# Side-chain replacements in a minibinder for an Rrf2 regulator

Target, a bacterial Rrf2 family transcriptional regulator: MKISARGRYAVRGMLDVALNSRNFPTPLADISLRQAITISNLEQLFAKLRRAGLVRSVRGPGGGYFLAKAPHEITIADILRAVEEPLAPQAKTTDGEQEVAPGQRIDDLLIDVLWSRLTEQIRLMLESITLQDLVDEWEKSEPPGFIEHRYLFNI

Starting minibinder, 68 residues: EEDIDMDNMTFEEFQKYMREYYGEQYKNLGPEKAFEAYRKVMEKRIRARAKAKGVEPDVEAEWEKIIQ

Structure prediction before any mutation:
């Protein structure tokens, strides 16, 4: 399974907020510049993330976003679910209307069962990885002084 | 909503972006610091691309390509 660009952008945006909004909200323009994601994409993603209760917005000058929960309370699955539905792409929600035709049902049924089990394992793995895990990994790889917003203007 | 390739901004595009979203804070930097800010942003792009490829970045060589 491949994570879409929308999913990757949402995770990068959430990680950016986790790293940069400790004392101040993070404006979308800052995320856009740091992560190379257009403001239009971020507006769409963060509207969904806010609706899912993963971020809070602060209006007005100096406004932006905070996390709505601690990073250890937010899973990667939560983020992907908030911005895209394809964590479970097998639309098996109804008994007969959306199933594969019975003419191949032995092979197709076995493949569908295998696919469903694989999809479930992927979901479980993504539910076990938190935003805090990404913060920890990023901080081991990148020094804290790599936060660009404030350093760009303090040269 | 822009045509800007955020990964490969020219300095002119960077300045337009900074004036639009940072306004007076950007205008008060002055030209030397404005170009230094651009270099810092683009250096991060260079390093991110190298990391994605699993190679060590030649930052100065890639920077020279950006500014021609």
């Amino acid at each position: 399974m491949k994570i879409s660009a929308r999913g990757r952008y949402a995770v990068r945006g959430m990680l950016d907020v986790a790293l940069n909004s400790r004392n101040f909200p993070t404006p979308l323009a800052d995320i856009s510049l740091r992560q190379a994601i257009t403001i239009s994409n971020l507006e769409q993603l963060f509207a969904k993330l806010r609706r899912a209760g993963l971020v809070r917005s602060v209006r007005g000058p100096g406004g932006g976003y905070f996390l709505a929960k601690a990073p250890h309370e937010i899973t990667i699955a939560d983020i992907l679910r908030a911005v895209e539905e394809p964590l479970a792409p097998q639309a098996k929600t109804t008994d007969g209307e959306q199933e594969v035709a019975p003419g191949q049902r032995i092979d197709d049924l076995l493949i569908d069962v295998l696919w469903s089990r694989l999809t479930e394992q992927i979901r479980l793995m993504l539910e076990s990885i938190t935003l805090q895990d990404l913060v920890d990994e990023w901080e081991k790889s990148e020094p804290p002084g790599f936060i660009e917003h404030r350093y760009l203007f303090n040269i | 909503e822009e045509d800007i390739d955020m990964d490969n901004m020219t300095f002119e595009e960077f300045q337009k972006y900074m004036r639009e979203y940072y306004g007076e804070q950007y205008k008060n930097l002055g030209p030397e610091k404005a170009f230094e800010a651009y270099r810092k942003v683009m250096e991060k792009r260079i390093r991110a691309r190298a990391k994605a490829k699993g190679v060590e970045p030649d930052v100065e060589a890639e920077w020279e390509k950006i500014i021609q």

The site on the target includes a mostly helical stretch from Ala29 to Ile39, a loop from Ser141 to Ile147, and a helix bearing His149, Leu152 and Phe153. Every structure and outcome here is computed, and none rests on a binding measurement.

Each step replaces binder residues in the running best, initially the starting design, and is compared with it.

## Contacts along the binder's helices

Step 1. Gln25 rests against target Phe153, and Lys44 hydrogen-bonds to the backbone of target Arg34. What does Q25N/K44N do?

Prediction: Binding is weaker, and the complex cannot be modelled reliably. The shorter asparagines may fall short of their partners, though neither is tested alone.

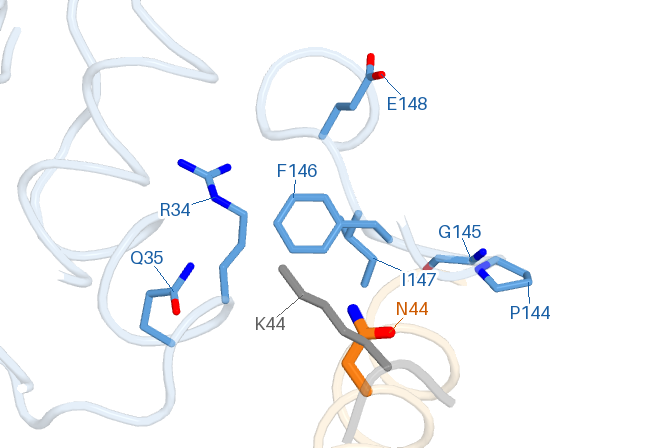
K44N near target Arg34 and Pro144 to Glu148, with the old side chain gray, the new one orange and target residues blue. In every panel, a dashed line is a polar contact in that particular model; the description keeps to bonds found in a majority of the models.

Step 2. Tyr21 touches target Ala29 and Ile39, Lys33 bonds to the target's Ile155 backbone, and Lys51 forms a salt bridge with target Glu142. How does Y21L/K33E/K51H fare?

Prediction: The variant is a poorer predicted binder, with no dependable placement. Losing the lysines' polar contacts could contribute.

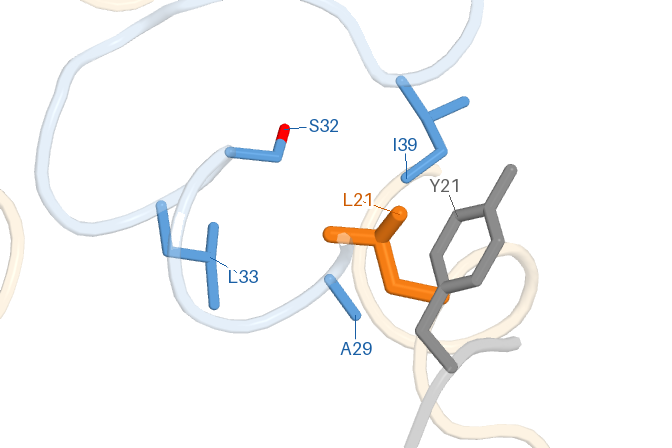
Y21L beside target Ala29, Ser32, Leu33 and Ile39.

Step 3. What about Y21L alone, changing only the first-helix ring that meets target Ala29 and Ile39?

Prediction: Binding is reduced, and the pose is again uncertain. In this background, the smaller leucine may leave too little contact.

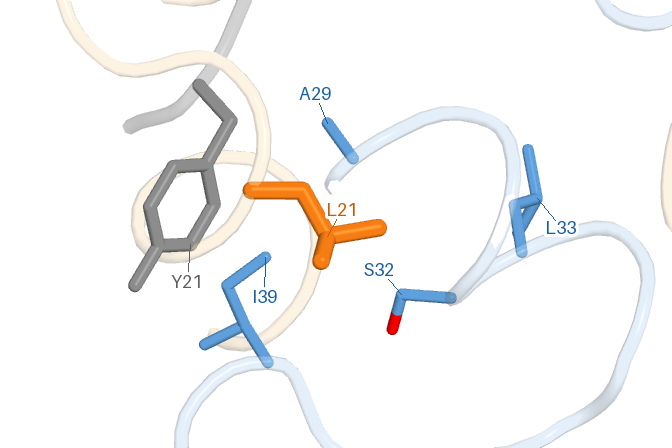
Y21L alone, with target Ala29, Ser32, Leu33 and Ile39.

Step 4. Arg45, in the third helix, bonds to the target's Leu33 backbone and touches its Ala36. What follows from R45I?

Prediction: The effect is negative, leaving no trustworthy pose. Isoleucine's side chain cannot donate a hydrogen bond, which may explain it.

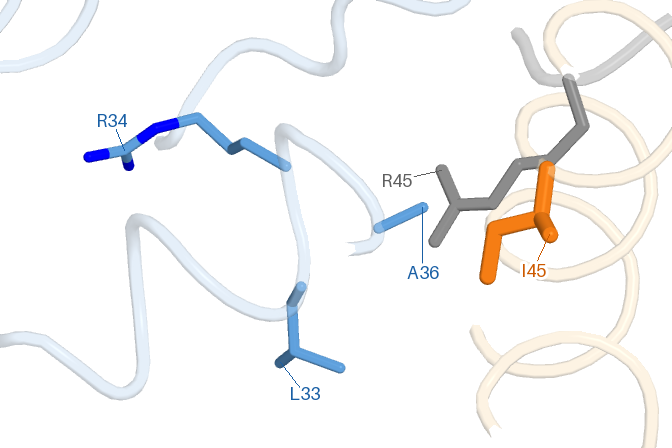
R45I near target Leu33, Arg34 and Ala36.

Step 5. Met6, in a loop, lies against target Ala36 and Thr38, while Tyr21 meets target Ala29 and Ile39. How does M6F/Y21H compare?

Prediction: Binding is weaker and the arrangement unresolved. Either the rigid phenylalanine or the smaller, polar histidine could be responsible.

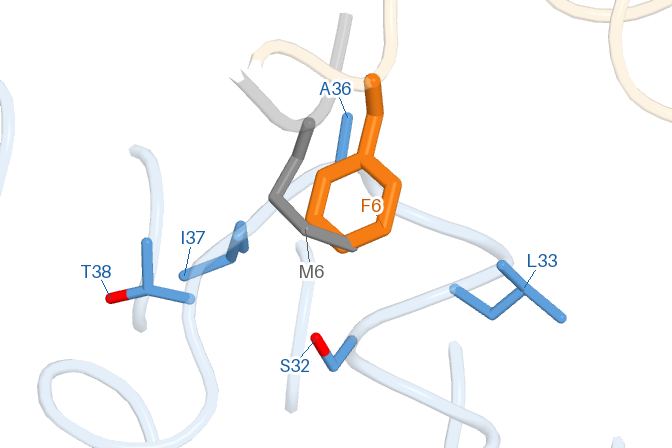
M6F overlaid on the earlier pose, near target Ala36 and Thr38.

Step 6. Met18, in the first helix, contacts target Phe153. What is the effect of M18L?

Prediction: The replacement is expected to reduce affinity, and no reliable complex emerges. Both residues are hydrophobic, so methionine's reach or flexibility may matter.

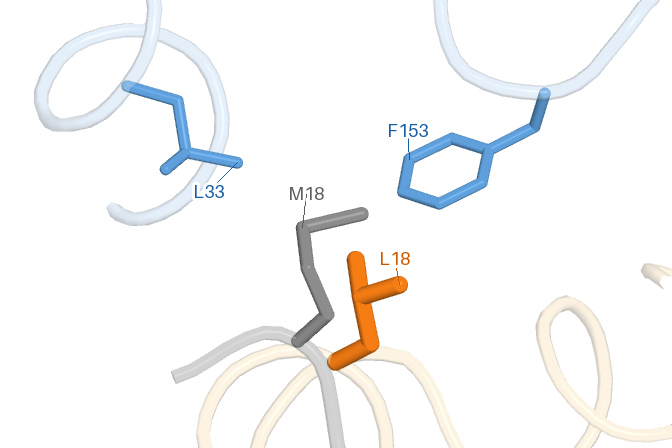
M18L with target Leu33 and Phe153.

Step 7. Met6 touches target Ala36 and Thr38, and Val41 sits against target Leu33 and Leu152. What happens with M6V/V41S?

Prediction: This is a poorer predicted binder whose position is uncertain. Both replacements remove nonpolar surface, and serine probably suits the target's leucines badly.

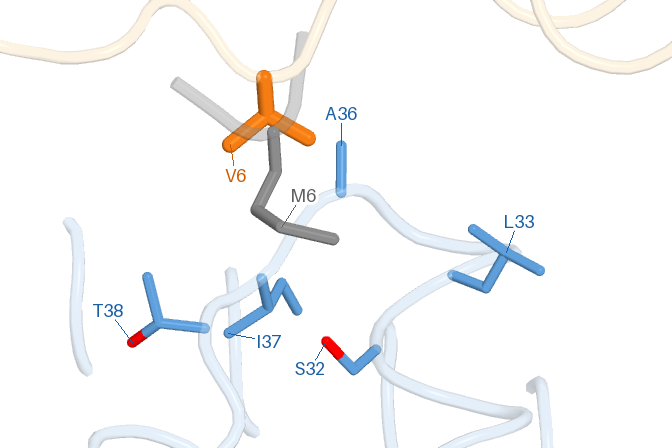
M6V overlaid on the earlier pose, near target Leu33, Ala36 and Thr38.

## Around target Phe153 and Arg34

Step 8. Gln25 and Leu29 both lean on target Phe153. What does Q25E/L29E bring?

Prediction: Binding is reduced, without a settled pose. Swapping leucine for a charge beside an aromatic ring is a plausible cause, but is not isolated.

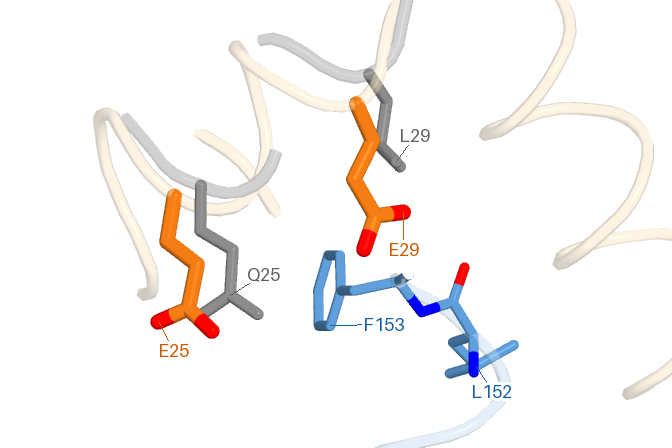
Q25E/L29E overlaid on the earlier pose, beside target Leu152 and Phe153.

Step 9. Glu1 grazes target Ser40. Tyr22 touches target Ala29 and Phe153 and bonds to target Asp30, while Lys44 bonds to the target's Arg34 backbone. How does E1I/Y22F/K44R fare?

Prediction: The effect is negative, and the binder cannot be placed with confidence. Phenylalanine lacks the hydroxyl to bond with target Asp30, one possible reason among these replacements.

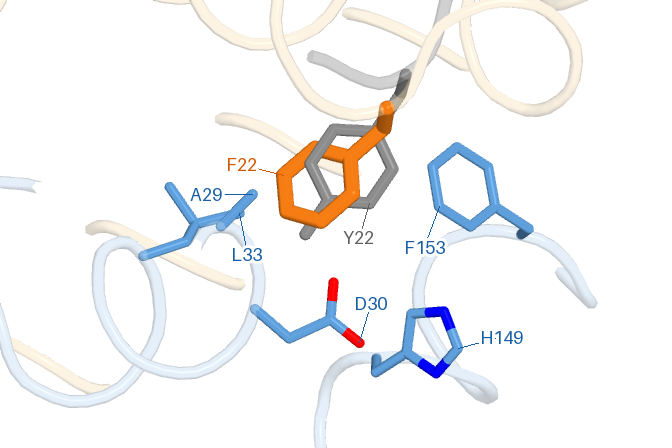
Y22F overlaid on the earlier pose, near target Ala29, Asp30 and Phe153.

Step 10. Gln25 and Leu29 contact target Phe153, and Arg45 meets target Leu33 and Ala36. What comes of Q25K/L29Q/R45Y?

Prediction: Binding is weaker, with no reliable geometry to inspect. Losing leucine's nonpolar contact or arginine's reach could each matter. The starting design remains the running best.

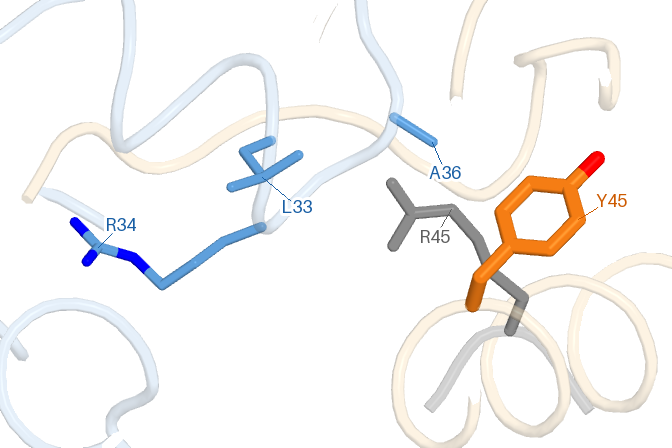
R45Y overlaid on the earlier pose, with target Leu33, Arg34 and Ala36.

Step 11. Gln25 touches target Phe153, and Lys44 bonds to the target's Arg34 backbone. What does Q25E/K44F do?

Prediction: Binding is greatly improved, and this becomes the running best. Glu25 still touches target Phe153, while Phe44 nestles against target Arg34, Pro144, Gly145, Phe146 and Ile147. A ring covering this largely nonpolar loop is the likely explanation, although the replacements are not separated. Binder Tyr22 also gains contact with target Leu33 and His149.

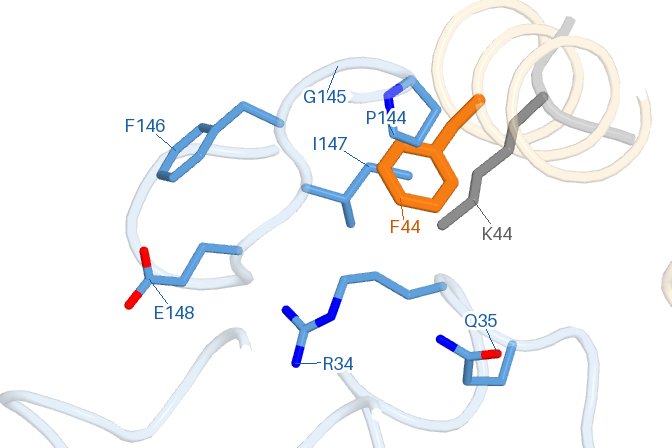
K44F beside target Arg34 and the loop from Pro144 to Ile147.

Step 12. Tyr22 now bonds to target Asp30 and the Ala29 backbone, amid target Leu33, His149 and Phe153. Arg45 bonds to the target's Arg34 backbone but lies near its like-charged Arg12. What follows from Y22F/R45E?

Prediction: Binding is far weaker, and a dependable pose is lost. Any relief of charge repulsion may be outweighed by lost hydrogen bonds at either position.

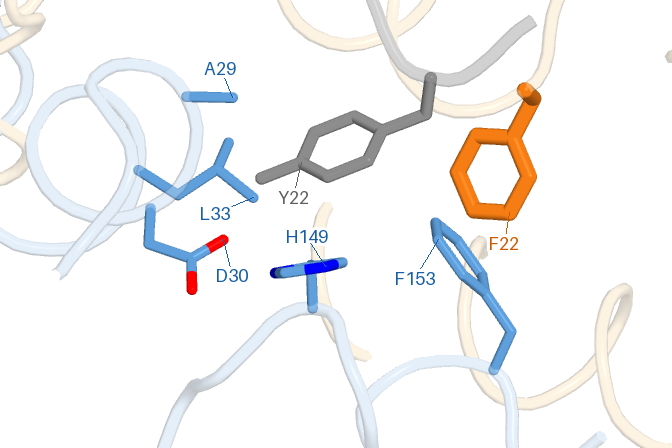
Y22F overlaid on the earlier pose, among target Ala29, Asp30, His149 and Phe153.

## The third helix and its neighbours

Step 13. Lys33 has no persistent target contact in the running best. What is the effect of K33E?

Prediction: The replacement is expected to enhance affinity and is carried forward. Glu33 touches target Ile155, but that contact hardly explains the gain.

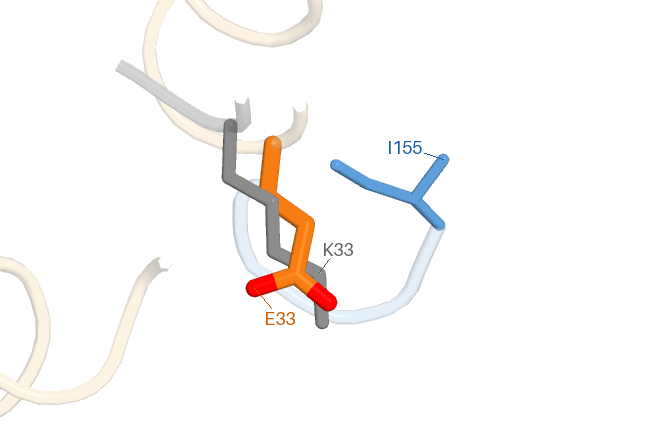
K33E beside target Ile155.

Step 14. Lys51 bonds to the target backbone at Trp138, Ser141 and Glu142, and to the Ser141 side chain. It also lies against target Pro144. How does K51H compare?

Prediction: Binding is reduced. His51 keeps the bonds to target Ser141 and touches target Pro143, but loses the Trp138 and Glu142 backbone bonds. Lysine's flexible, charged tip probably serves clustered backbone oxygens better.

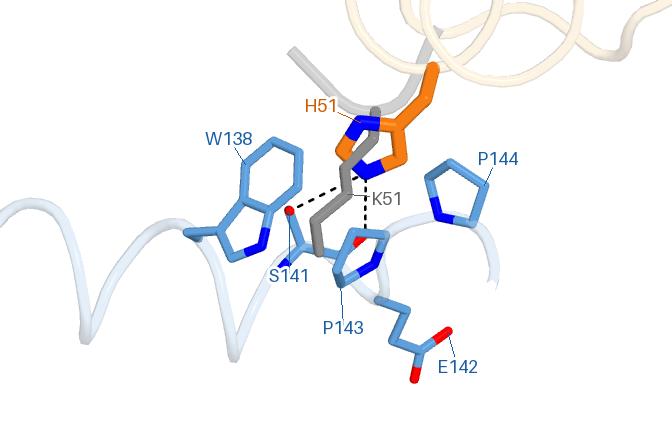
K51H with target Trp138 and Ser141 to Pro144.

Step 15. Asp3 has no lasting target contact, Tyr21 touches target Ile39, and Ala48 touches target Pro144. What happens with D3T/Y21L/A48Y?

Prediction: The variant is a better predicted binder and becomes the running best. Tyr48 bonds to target Gln35 and lies against target Trp138 and Pro144, plausibly filling space that alanine left open. Leu21 contacts target Ala29, Leu33 and Ile39, while Thr3 makes no steady contact. No single replacement can be credited. Y21L was unfavorable alone in step 3, so its effect may depend on its surroundings.

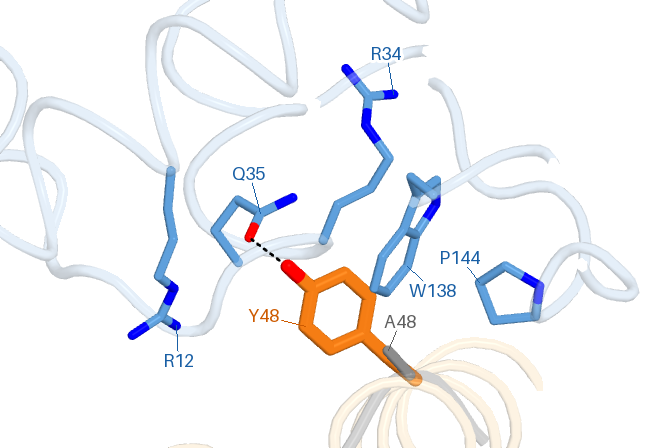
A48Y among target Gln35, Trp138 and Pro144.

Step 16. With Tyr48 in place, Lys51 still bonds to target Trp138, Ser141 and Glu142. What does K51H do here?

Prediction: The effect is negative. His51 retains much of the network but loses the target's Ser141 backbone, and binder Tyr17 loses its bond to target Ile39. Histidine again seems an incomplete substitute.

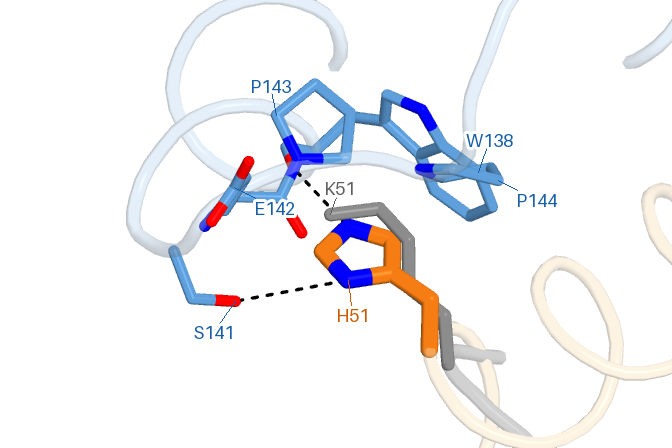
K51H near target Trp138, Ser141, Glu142 and Pro144.

Step 17. Met6 touches target Leu33, Ala36 and Ile37. Phe44 covers target Arg34 and Pro144 to Ile147, and Lys51 bonds to target Trp138, Ser141 and Glu142. How does M6L/F44H/K51H fare?

Prediction: Binding is much weaker. Leu6 keeps only target Ala36. His44 bonds to the target's Gly145 backbone but, of the former packing, retains only Ile147. His51 makes no hydrogen bonds to the target. These losses probably add up.

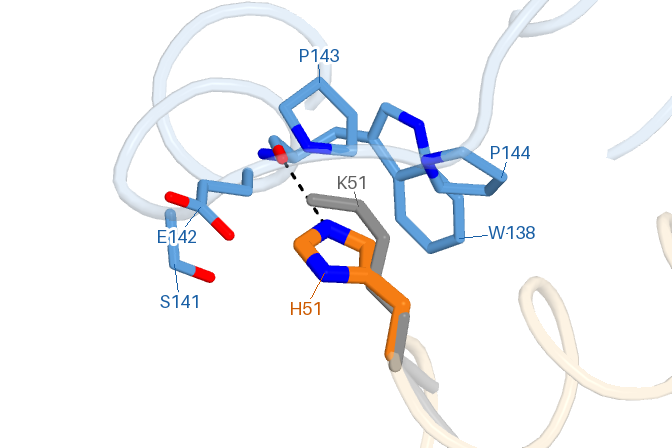
K51H beside target Ser141, Pro143 and Pro144.

Step 18. Ala37 only brushes target Leu152, and Lys51 has its bonds to target Trp138, Ser141 and Glu142. What comes of A37V/K51H?

Prediction: This is a poorer predicted binder. Val37 reaches target Leu152 and Phe153, but His51 bonds only to the target's Trp138 backbone. The earlier results point to histidine as a cause, leaving valine's own effect unknown.

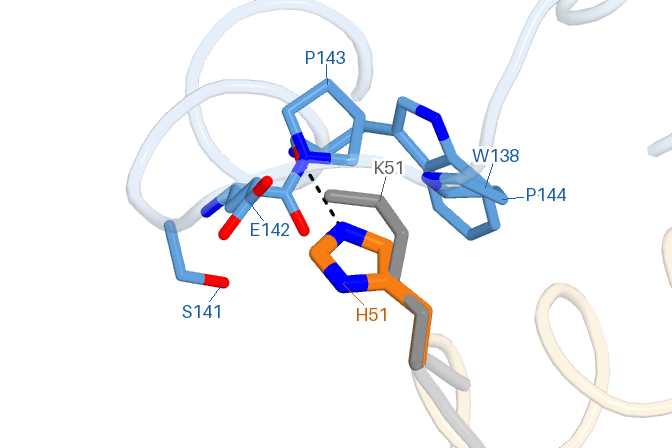
K51H against target Trp138, Ser141, Pro143 and Pro144.

## The whole interface

The best design overall comes from step 15 and carries D3T/Y21L/Q25E/K33E/K44F/A48Y. It is a far better predicted binder than the start, and its interface is modelled with confidence.

Final sequence: EETIDMDNMTFEEFQKYMRELYGEEYKNLGPEEAFEAYRKVMEFRIRYRAKAKGVEPDVEAEWEKIIQ

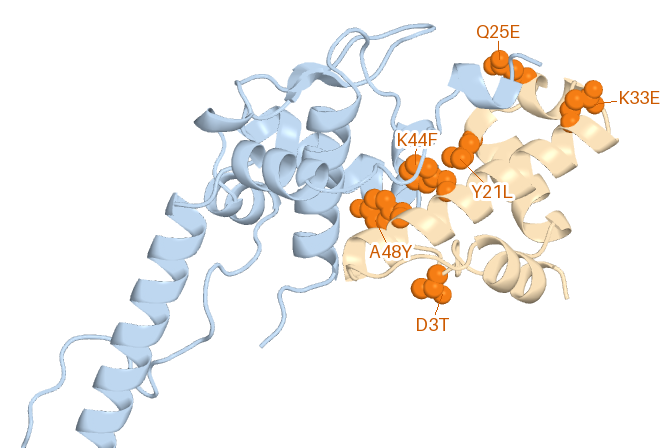
The final complex, target pale blue and binder pale orange, with side chains that differ from the start as orange spheres.

## What this target wants

The predictions favor aromatic side chains facing the target's loop: Phe44 across Pro144 to Ile147, and Tyr48 against Trp138 and Pro144 with a bond to Gln35. Both arrived alongside other replacements. Next to them, the models prefer a long, flexible donor, Lys51, for the target backbone at Trp138, Ser141 and Glu142.

Target Leu33 is covered by the binder's hydrophobic Met6, Met18, Leu21 and Val41, and target Phe153 by its Tyr22, Tyr26 and Leu29. Binder Tyr17 and Tyr22 combine packing with hydrogen bonds to target Ser32 and Asp30, respectively. Binder Glu25 bonds to target His149, and Arg45 to the target's Arg34 backbone. At binder position 33, glutamate is favored over lysine for unclear reasons.

Single replacements argue against histidine at binder position 51 and, in the starting background, against isoleucine at 45 and leucine at 18. Combined replacements suggest, less firmly, avoiding loss of the Tyr22 hydroxyl, substitutes for Met6, and polar residues at 29, 41 or 44.